# Problems in Binder Design: A Nanobody Against an ATP-Dependent Zinc Protease

The target is an ATP-dependent zinc protease from Pseudomonadota.

Target sequence: MQDLPILGWCEWLALPDLGLARIEAKIDTGARSSCLHAEWWQVFQRDDTDWVRFALRTEHAQLHEAEAQIIDRRAVRDSGGHVTDRLFFHTRVQIGTDAITIEVNLANRQNLRYPMLLGRTALAGRYRVDAQQRYLLSSGQPDVVACHPFDR

Starting nanobody: QVQLQESGGGLVQPGGSLRLSCSASGSVSSIKGMGWYRQALGKQRELVANIGRTGPGFYIDSVKGRFTISRDNAKNMVYLQMNSLKPEDTAVYFCNAFGPFTSRPLGGYDYWGQGTQVTVSS

Structure prediction before any mutation:
């Protein structure tokens, strides 16, 4: 049995298909699905398939626009019990020296501390989580430490 | 600066199996993940499966349970075992490797092989 890599309860990720080199994600074992907070999104057609264009807030308060092909539309129950219909797509994720592909949905979750949640469908069979540590796997990718969110 | 060479494609009957292999050379220490995409005639290239340095791999729904991706990091190889092949699996299969991604547009992060044809005759 191979030992699984260990994540802290939050990590820095890259989302290369979305052109985003850094995004902070909470590692959320209480959530089934991974989720990106988007400020807005618009569905459009490309080559007879459904696509979504959306905006993510970066760590420097800039909006970053990206696109993805919609692979599914499903109802998702949030932690407050509210059910909303969500757009799902696949995207590659890099964490330190590791890389995986996940299924992720979009939500508008204003006032959230973390712009992304990495849920159980991304973690199962791939990672263990250390509830005492932050940025464990991603610690080899330093950035502006003085501006780093802490215990919000 | 990463070169990828695929092998293992060919013609097979429905229900048959093929094993694709891809070797990486060059700046291989920078590779974060590897995988397989396919492009059928008249269609966009689509992800089939990919895998980081450790498993399990990610698979699109249409191939789950039939295809298995594996990686030998010491040999810089990735493999796609394709079982229970169907005519709709007919496509050119491309090996992909991707390396470090940065916020700057100057760095490449995807490398592609030349492709290998898989044909499943009905």
């Amino acid at each position: 049995m191979q030992d699984l890599p260990i994540l802290g309860w939050c990590e820095w990720l890259a989302l290369p298909d979305l052109g985003l080199a850094r995004i902070e994600a909470k590692i959320d074992t209480g959530a089934r699905s991974s989720c990106l907070h988007a400020e807005w999104w618009q569905v459009f057609q490309r080559d007879d398939t459904d696509w979504v264009r959306f905006a993510l807030r970066t760590e420097h308060a800039q909006l970053h626009e990206a696109e993805a092909q919609i692979i599914d539309r499903r109802a998702v129950r949030d932690s407050g019990g509210h059910v909303t219909d969500r757009l799902f797509f696949h995207t590659r994720v890099q964490i330190g020296t590791d890389a995986i592909t996940i299924e992720v949905n979009l939500a508008n979750r204003q006032n959230l501390r973390y712009p992304m949640l990495l849920g159980r469908t991304a973690l199962a069979g791939r990672y263990r989580v250390d509830a005492q540590q932050r940025y464990l796997l991603s610690s080899g990718q330093p950035d502006v430490v003085a501006c780093h969110p802490f215990d919000r | 600066q990463v070169q990828l060479q695929e092998s293992g494609g060919g013609l097979v009957q429905p229900g048959g199996s093929l094993r694709l292999s891809c070797s990486a050379s060059g700046s291989v220490s920078s590779i974060k993940g590897m995988g397989w995409y396919r492009q059928a005639l008249g269609k966009q290239r689509e992800l089939v499966a990919n895998i980081g340095r450790t498993g399990p791999g990610f698979y699109i729904d249409s191939v789950k349970g039939r295809f298995t991706i594996s990686r030998d990091n010491a040999k810089n190889m990735v493999y796609l075992q394709m079982n229970s092949l169907k005519p709709e699996d007919t496509a050119v299969y491309f090996c992909n490797a991707f390396g470090p991604f940065t916020s700057r547009p100057l760095g490449g992060y995807d490398y592609w092989g030349q492709g290998t044809q898989v044909t499943v005759s009905s």

Every structure and binding effect described here is a computed prediction; none has been measured in a laboratory. Residues are numbered sequentially along each chain.

## Gly52→Ala + Gly55→Glu

Problem: Two glycines in CDR2 of the starting nanobody are replaced together, one by a small side chain and one by an acidic one. How does the mutant compare with its parent?

Solution: The predicted effect is strongly negative, so the starting design remains the running best. Before the change, Gly52 lies lightly against the target's Asp98 and Ala99, and Gly55 against its Gly125 and Arg126. Afterwards the model cannot place either residue with confidence. The contacts do not explain the drop, and because the mutations came together, neither can be singled out.

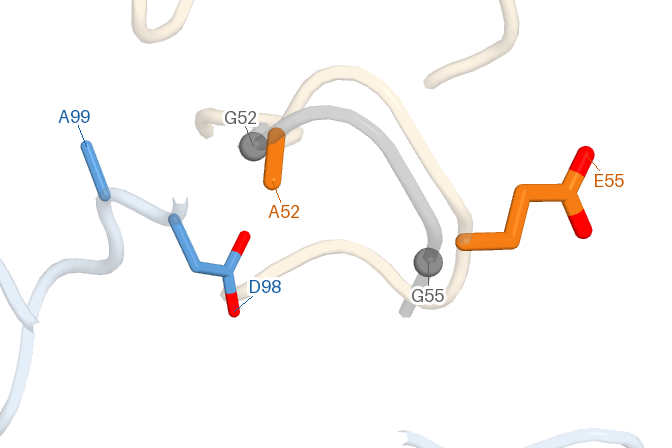
Close-up of Gly52→Ala + Gly55→Glu, with the old side chains in gray, the new ones in orange and the target's Asp98 and Ala99 in blue. The close-ups each come from a single predicted structure, whose polar contacts are dashed; the text follows the consensus of the predictions, so the two can differ.

## Pro56→Ala

Problem: Pro56, also in CDR2, is trimmed to alanine. Does the smaller side chain change predicted binding?

Solution: The predicted effect is close to neutral, and the running best stays as it was. Pro56 rests against the target's Gly125 and Arg126, while Ala56 keeps only the contact with Arg126. Elsewhere, the binder's Thr54 now touches the target's Pro5, and its Phe98 reaches Pro16. These new contacts may offset the small loss.

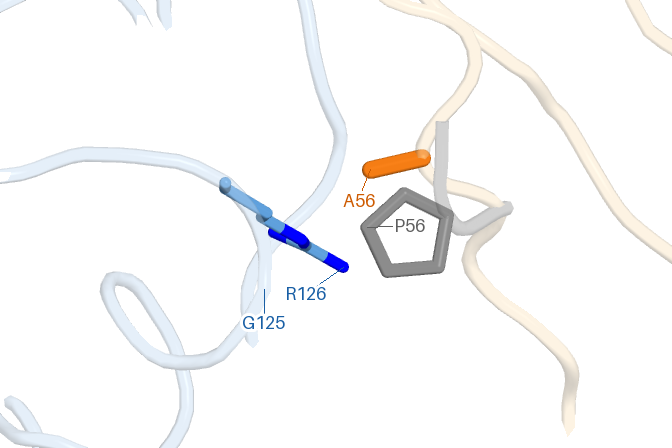
Close-up of Pro56→Ala beside the target's Gly125 and Arg126.

## Tyr109→Gln

Problem: Near the end of CDR3, the aromatic Tyr109 becomes the polar, uncharged glutamine. What happens to the complex?

Solution: This mutant is predicted to bind more tightly, and it becomes the running best. Tyr109 packs against the target's Pro16, yet Gln109 makes no lasting contact with the target at all. The gain therefore does not come from a visible new interaction, and the contacts leave it unexplained. What they do suggest is that the tyrosine's contact with Pro16 is dispensable.

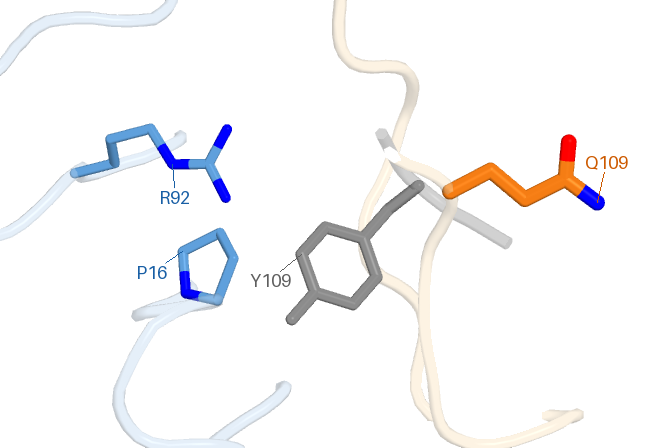
Close-up of Tyr109→Gln with the target's Pro16 and Arg92.

## Leu106→Val

Problem: Starting now from the Gln109 design, Leu106 in CDR3 is shortened to valine. Both side chains are greasy. Does the difference in size matter?

Solution: The mutation is predicted to destabilize the complex, and the running best is kept. Leu106 only grazes the target's Gly19 and Ala21, and Val106 grazes Gly19 alone. A likely reason is reach: the shorter side chain covers less of the target.

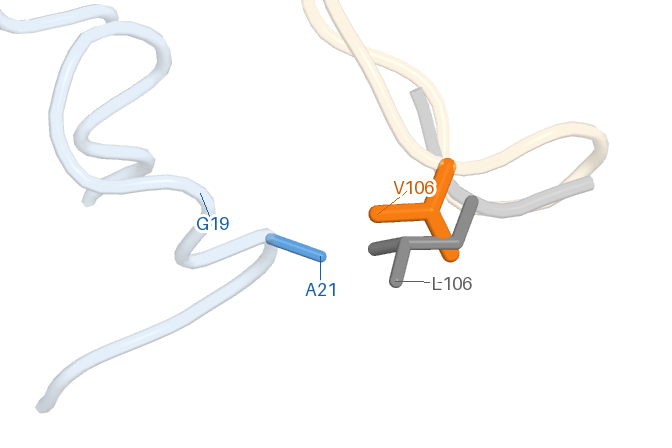
Close-up of Leu106→Val with the target's Gly19 and Ala21.

## Gly57→Ala

Problem: Gly57 sits in CDR2 and gains a single methyl group. Can this position accept the smallest of side chains?

Solution: It is predicted to bind much more weakly, and the mutation is not carried forward. Oddly, the contacts hardly show why. Residue 57 skims the target's Arg126 before and after. The binder's Thr54 even gains a hydrogen bond to the target's Asp98, and the binder's Asp61 no longer sits close to the target's Glu103, which has the same charge. The listed interactions do not account for so large a loss.

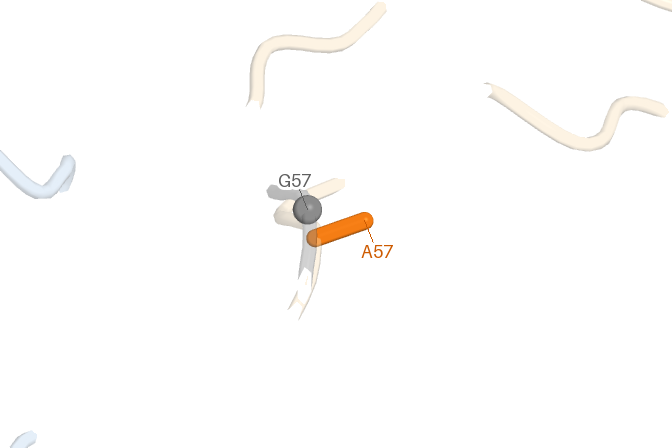
Close-up of Gly57→Ala, where no target residue is close enough to be drawn.

## Thr102→Asp

Problem: Thr102, in the middle of CDR3, is exchanged for a negatively charged aspartate. How does the target respond to the charge?

Solution: The predicted effect is strongly negative, leaving the running best in place. Thr102 packs against the target's Asp143, whereas the position of Asp102 cannot be modelled with confidence. Repulsion is a plausible cause, since the mutation brings a negative charge to a site beside an acidic target residue.

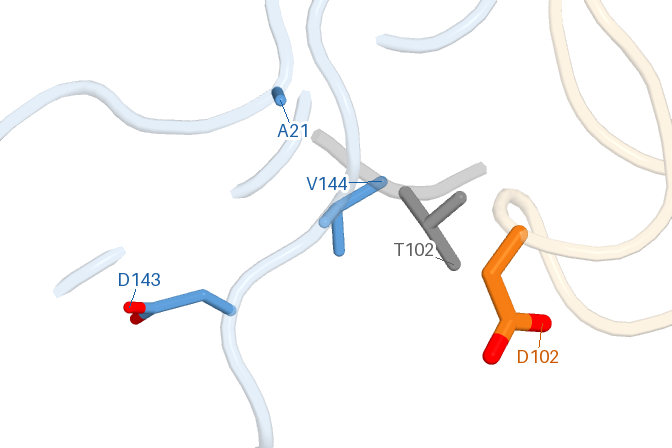
Close-up of Thr102→Asp with the target's Ala21, Asp143 and Val144.

## Thr102→Phe

Problem: The same threonine is now replaced by a large, uncharged aromatic residue. With no added charge, does the position tolerate the change?

Solution: The complex is again predicted to be greatly destabilized, and Thr102 stays. Phe102 has only a glancing contact with Asp143 where threonine packed against it, and the neighbouring Gly99 of the binder loses its backbone hydrogen bond to the target's Gln94. The phenylalanine is probably too bulky, or too greasy, to settle beside an acidic residue.

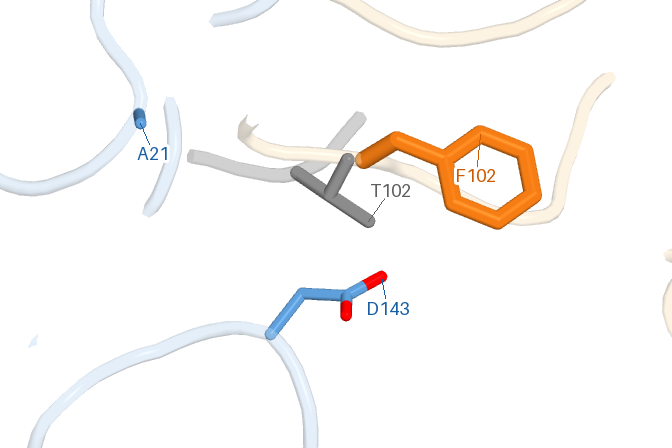
Close-up of Thr102→Phe with the target's Ala21 and Asp143.

## Asp110→Tyr

Problem: Asp110, at the far end of CDR3, loses its negative charge and becomes tyrosine. What does the charge contribute?

Solution: The mutant is predicted to bind far more weakly, so the running best does not change. Asp110 forms a salt bridge with the target's Arg92. Tyr110 has no charge with which to replace it, and the model finds no reliable position for the new side chain. Loss of the charge pair is the likely reason.

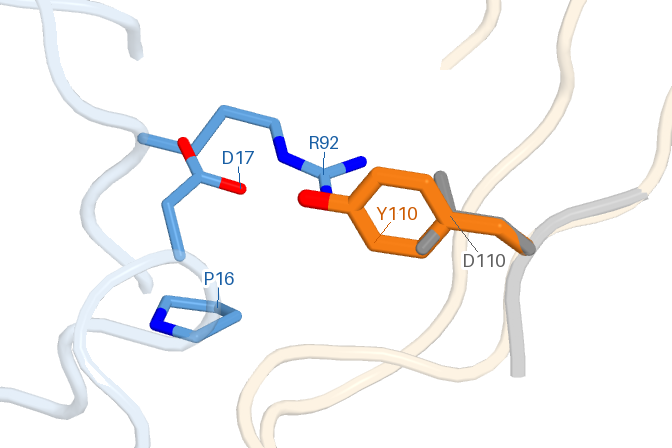
Close-up of Asp110→Tyr, the mutant laid onto the earlier design's pose, with the target's Pro16, Asp17 and Arg92.

## Arg53→Tyr + Asn96→Tyr

Problem: Two tyrosines go in at once, one replacing Arg53 in CDR2 and the other replacing Asn96 in CDR3. Do the added aromatic rings help?

Solution: The predicted effect is negative, and large, so both mutations are dropped. In the running best, Arg53 lies at the edge of the target's Thr97 and Asn96 at the edge of its Arg92, each making slight contact. Neither tyrosine can be placed with confidence. Such modest starting contacts do not explain the size of the loss, nor can it be assigned to one mutation.

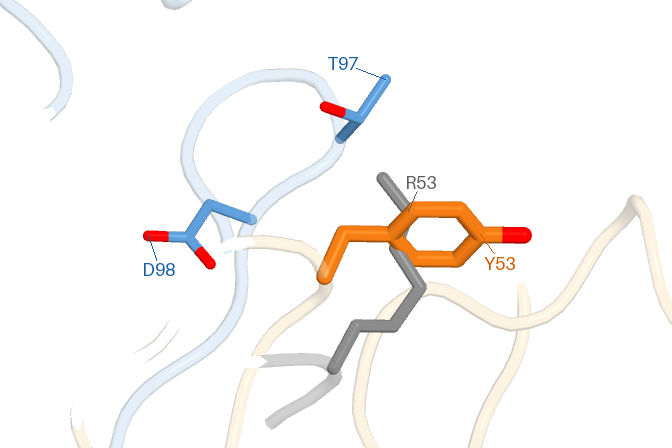
Close-up of Arg53→Tyr with the target's Thr97 and Asp98.

## Phe101→Leu

Problem: Phe101 lies in the central stretch of CDR3. Leucine keeps it greasy but removes the aromatic ring. Is that enough?

Solution: The mutant is predicted to bind more weakly, and Phe101 is retained. The phenylalanine packs against the target's Pro16, Gly19, Leu20 and Ala21, and its backbone hydrogen-bonds to Gln94. Leu101 touches only Pro16 and Gln94, without that hydrogen bond, and Gly99 loses its own bond to Gln94. The pose shifts, bringing Lys32 onto Ala99, Phe98 onto Pro16 and Leu106 onto Leu20, but these gains do not compensate. Leucine is probably too small to cover the same surface.

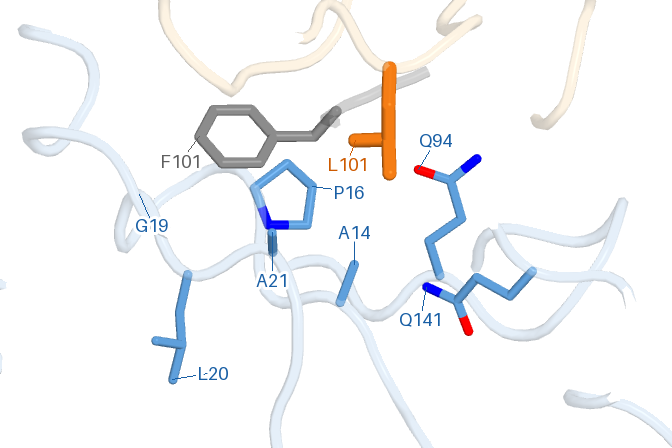
Close-up of Phe101→Leu with the target's Ala14, Pro16, Gly19, Leu20, Ala21, Gln94 and Gln141.

## Phe101→Met

Problem: Methionine is longer than leucine and flexible, but still not aromatic. Does it make a better substitute for Phe101?

Solution: The complex is predicted to be destabilized here too, and the running best holds. Met101 packs against the target's Ala14, Pro16 and Ala21, but gives up Gly19, Leu20 and the backbone hydrogen bond to Gln94. It gains a backbone-to-backbone hydrogen bond with Val145, while Phe98 reaches Pro16. As with leucine, the missing ring is a reasonable suspect.

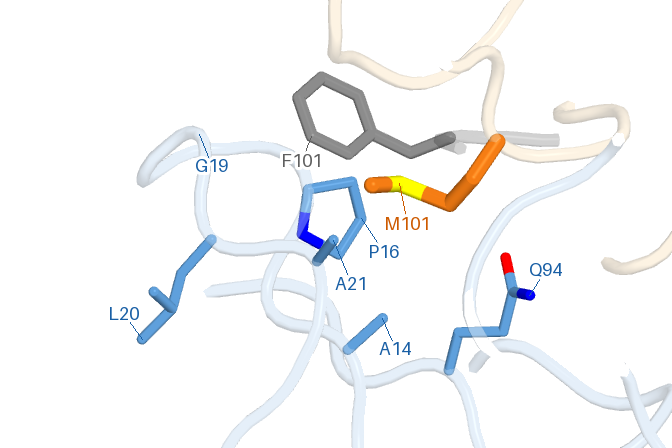
Close-up of Phe101→Met with the target's Ala14, Pro16, Gly19, Leu20, Ala21 and Gln94.

## Phe101→Pro

Problem: Proline at position 101 is smaller than phenylalanine and makes the backbone more rigid. What is the consequence?

Solution: The predicted effect is strongly negative, and phenylalanine stays once more. The model gives no trustworthy placement for Pro101, so neither the broad packing of Phe101 nor its hydrogen bond to Gln94 can be counted on. Proline offers no aromatic ring and less surface, which fits the loss.

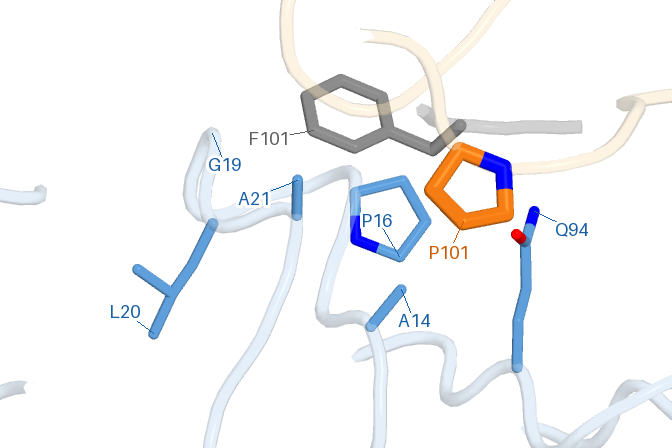
Close-up of Phe101→Pro with the target's Ala14, Pro16, Gly19, Leu20, Ala21 and Gln94.

## Leu106→Tyr

Problem: Position 106 is revisited, this time with a larger side chain that is aromatic and carries a hydroxyl group. How does it compare with leucine?

Solution: It is predicted to bind more tightly, and Tyr106 joins Gln109 in the running best. Where Leu106 merely grazed the target's Gly19 and Ala21, the tyrosine side chain packs against Gly19 and hydrogen-bonds to its backbone. The binder's Asp61 also moves out of the neighbourhood of the like-charged Glu103. Greater size plus a polar group probably accounts for the better hold, in keeping with the loss seen for the smaller valine.

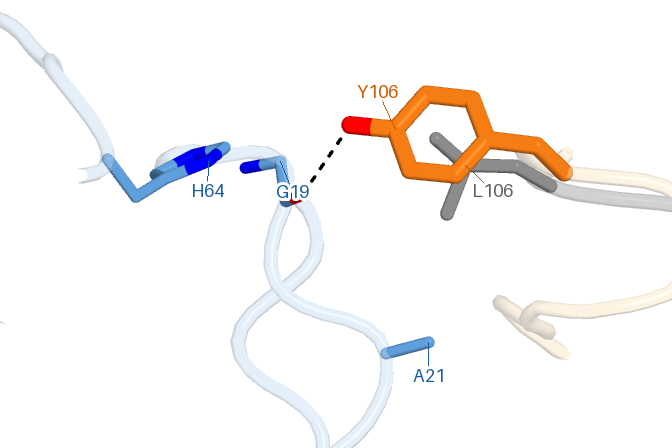
Close-up of Leu106→Tyr with the target's Gly19, Ala21 and His64.

## Phe98→Gln + Pro100→Gln

Problem: Two greasy CDR3 residues on either side of Gly99 both become glutamine. Does the added polarity suit the target?

Solution: The pair is predicted to stabilize the complex, and both mutations enter the running best. Phe98 packed against the target's Arg92 and Ala99; Gln98 stays on Arg92 and hydrogen-bonds to Gln94. Pro100 hardly met Gln94, while Gln100 packs against Pro142. In CDR2, Gly52 gains a backbone-to-backbone hydrogen bond with Ala99. Some contacts disappear, including those of Gln44 with Asp47, Pro56 with Arg126 and Thr102 with Asp143. Glutamine's ability to hydrogen-bond probably helps, but the two mutations were not tested apart.

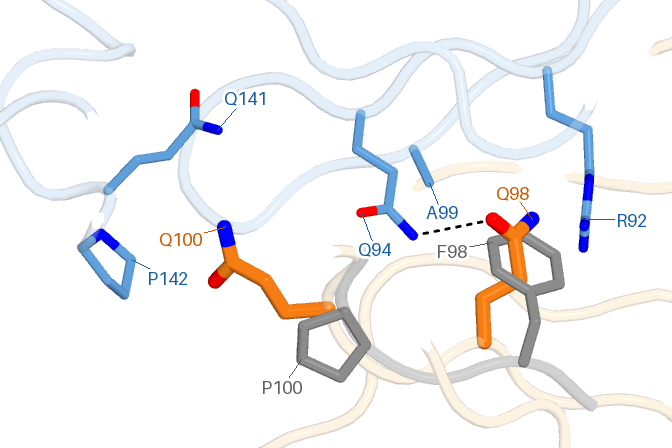
Close-up of Phe98→Gln + Pro100→Gln with the target's Arg92, Gln94, Ala99, Gln141 and Pro142.

## Phe101→Gly

Problem: In this improved background, Phe101 loses its side chain entirely. Can the rest of the interface carry the load?

Solution: The mutant is predicted to bind far more weakly, and the running best is unchanged. Gly101 keeps no stable contact with the target. The pose shifts, and the hydrogen bonds to Gln94 from Gln98, Gly99 and residue 101 all vanish, as does the one between Gly52 and Ala99. A new bond from Asn50 to the backbone of Thr101 does not make up for them. Removing the large aromatic side chain probably takes away an anchor.

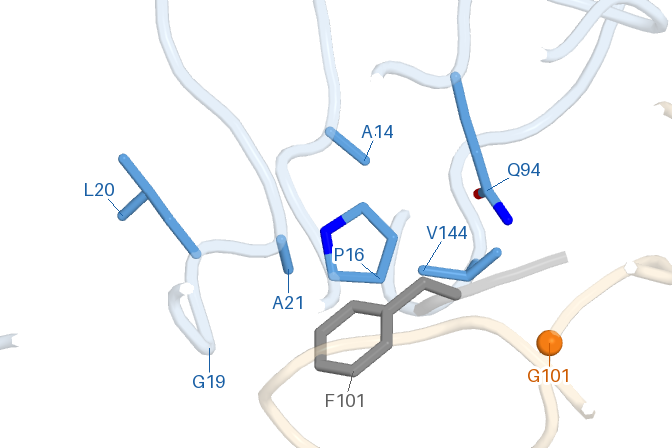
Close-up of Phe101→Gly with the target's Ala14, Pro16, Gly19, Leu20, Ala21, Gln94 and Val144.

## Gly57→Trp

Problem: Gly57 is tested again, now with the largest natural side chain. Does tryptophan find something to hold?

Solution: The predicted effect is negative by a wide margin, and glycine stays. Trp57 makes a backbone hydrogen bond to the target's Arg126, but its neighbours pay for it: Arg53 comes away from Asp98, and Pro56 loses both its packing on Gly125 and its backbone bond to Arg126. Bulk may be disturbing the loop, and since alanine also failed, any side chain here may be too much.

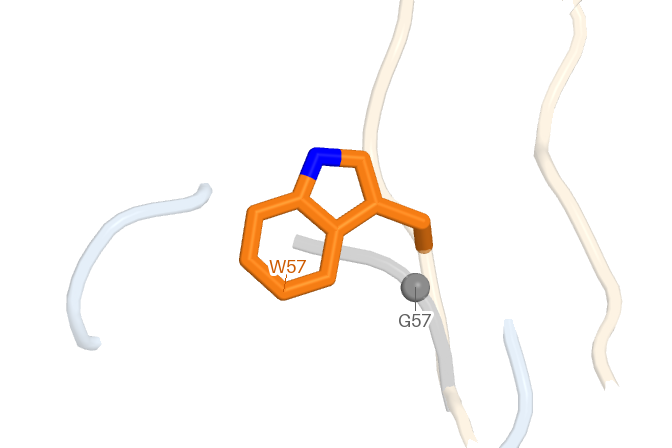
Close-up of Gly57→Trp, where no target residue is close enough to be drawn.

## Lys32→Leu

Problem: In CDR1, the positively charged Lys32 becomes the greasy leucine. Which matters more here, the packing or the polar end?

Solution: The complex is predicted to be greatly destabilized, so the lysine remains. Its side chain hydrogen-bonds to the backbone of the target's Gly96 and packs against Thr97 and Ala99. Leu32 still packs, on Gln94 and Thr97, but cannot form the hydrogen bond. Arg53 also loses its contacts with Asp98. The missing polar group is the likely cause.

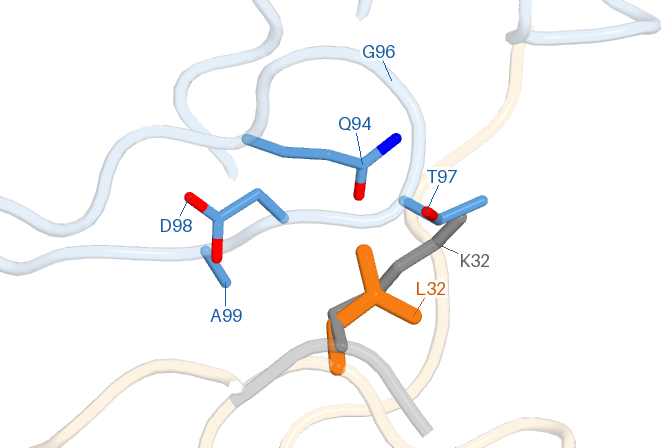
Close-up of Lys32→Leu with the target's Gln94, Gly96, Thr97, Asp98 and Ala99.

## Lys32→Leu + Phe101→Pro

Problem: Two mutations already seen singly are combined. Where does the binder go without both Lys32 and Phe101?

Solution: It is predicted to bind much more weakly, and the running best stands. The nanobody lands in a different pose, with Leu32 on the target's Asp72 and Arg73, and Pro101 on Val43, Asp50 and Leu87. The original contacts of both residues are gone. This fits the idea that they help hold the binder in place, though the pair cannot show how much each contributes.

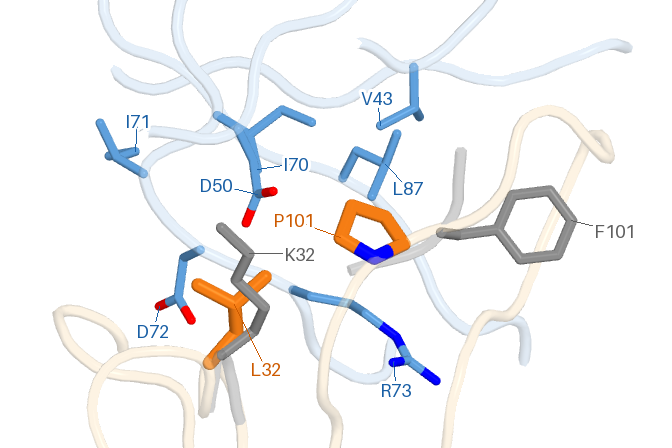
Close-up of Lys32→Leu + Phe101→Pro, the old binder laid onto the new pose, with the target's Val43, Asp50, Ile70, Ile71, Asp72, Arg73 and Leu87.

## The Final Design

The overall best combines Tyr109→Gln, Leu106→Tyr, Phe98→Gln and Pro100→Gln. It is predicted to bind far more tightly than the starting nanobody.

Final nanobody: QVQLQESGGGLVQPGGSLRLSCSASGSVSSIKGMGWYRQALGKQRELVANIGRTGPGFYIDSVKGRFTISRDNAKNMVYLQMNSLKPEDTAVYFCNAQGQFTSRPYGGQDYWGQGTQVTVSS

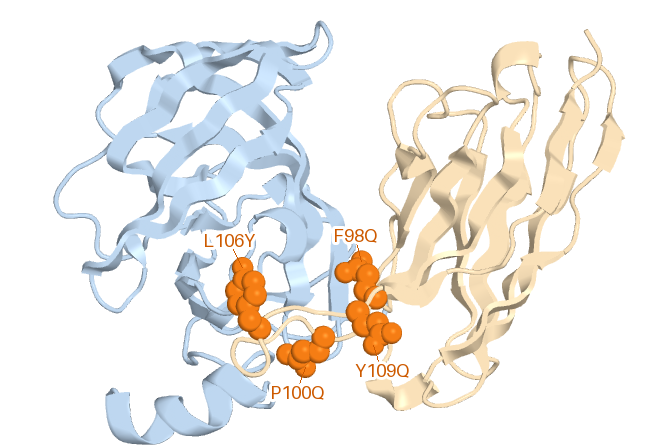
The whole final complex, with the target in pale blue, the binder in pale orange and the side chains that differ from the start as orange spheres.

## What This Target Wants from a Binder

The predictions favor a CDR3 built around an aromatic residue at position 101. Phenylalanine covers the target's Pro16, Gly19, Leu20 and Ala21, and leucine, methionine, proline and glycine all do worse. Position 106 favors a large side chain that can also hydrogen-bond: tyrosine beats leucine, which beats valine. Position 110 favors a negative charge to pair with the target's Arg92, judging by the one replacement tried.

Glutamines at 98 and 100 are favored as a pair, with their separate shares unknown. Glutamine is also preferred over tyrosine at 109, for reasons the contacts do not reveal. At 102, threonine is the safer choice, as both an acid and a bulky aromatic residue are predicted to be costly near the target's Asp143.

In CDR1, position 32 favors lysine, whose side chain can both pack and hydrogen-bond to the backbone of Gly96. In CDR2, Gly57 is best left without a side chain, while position 56 accepts proline or alanine about equally. Changing Gly52 with Gly55, or Arg53 with Asn96, is predicted to be harmful, but which member of each pair matters remains open.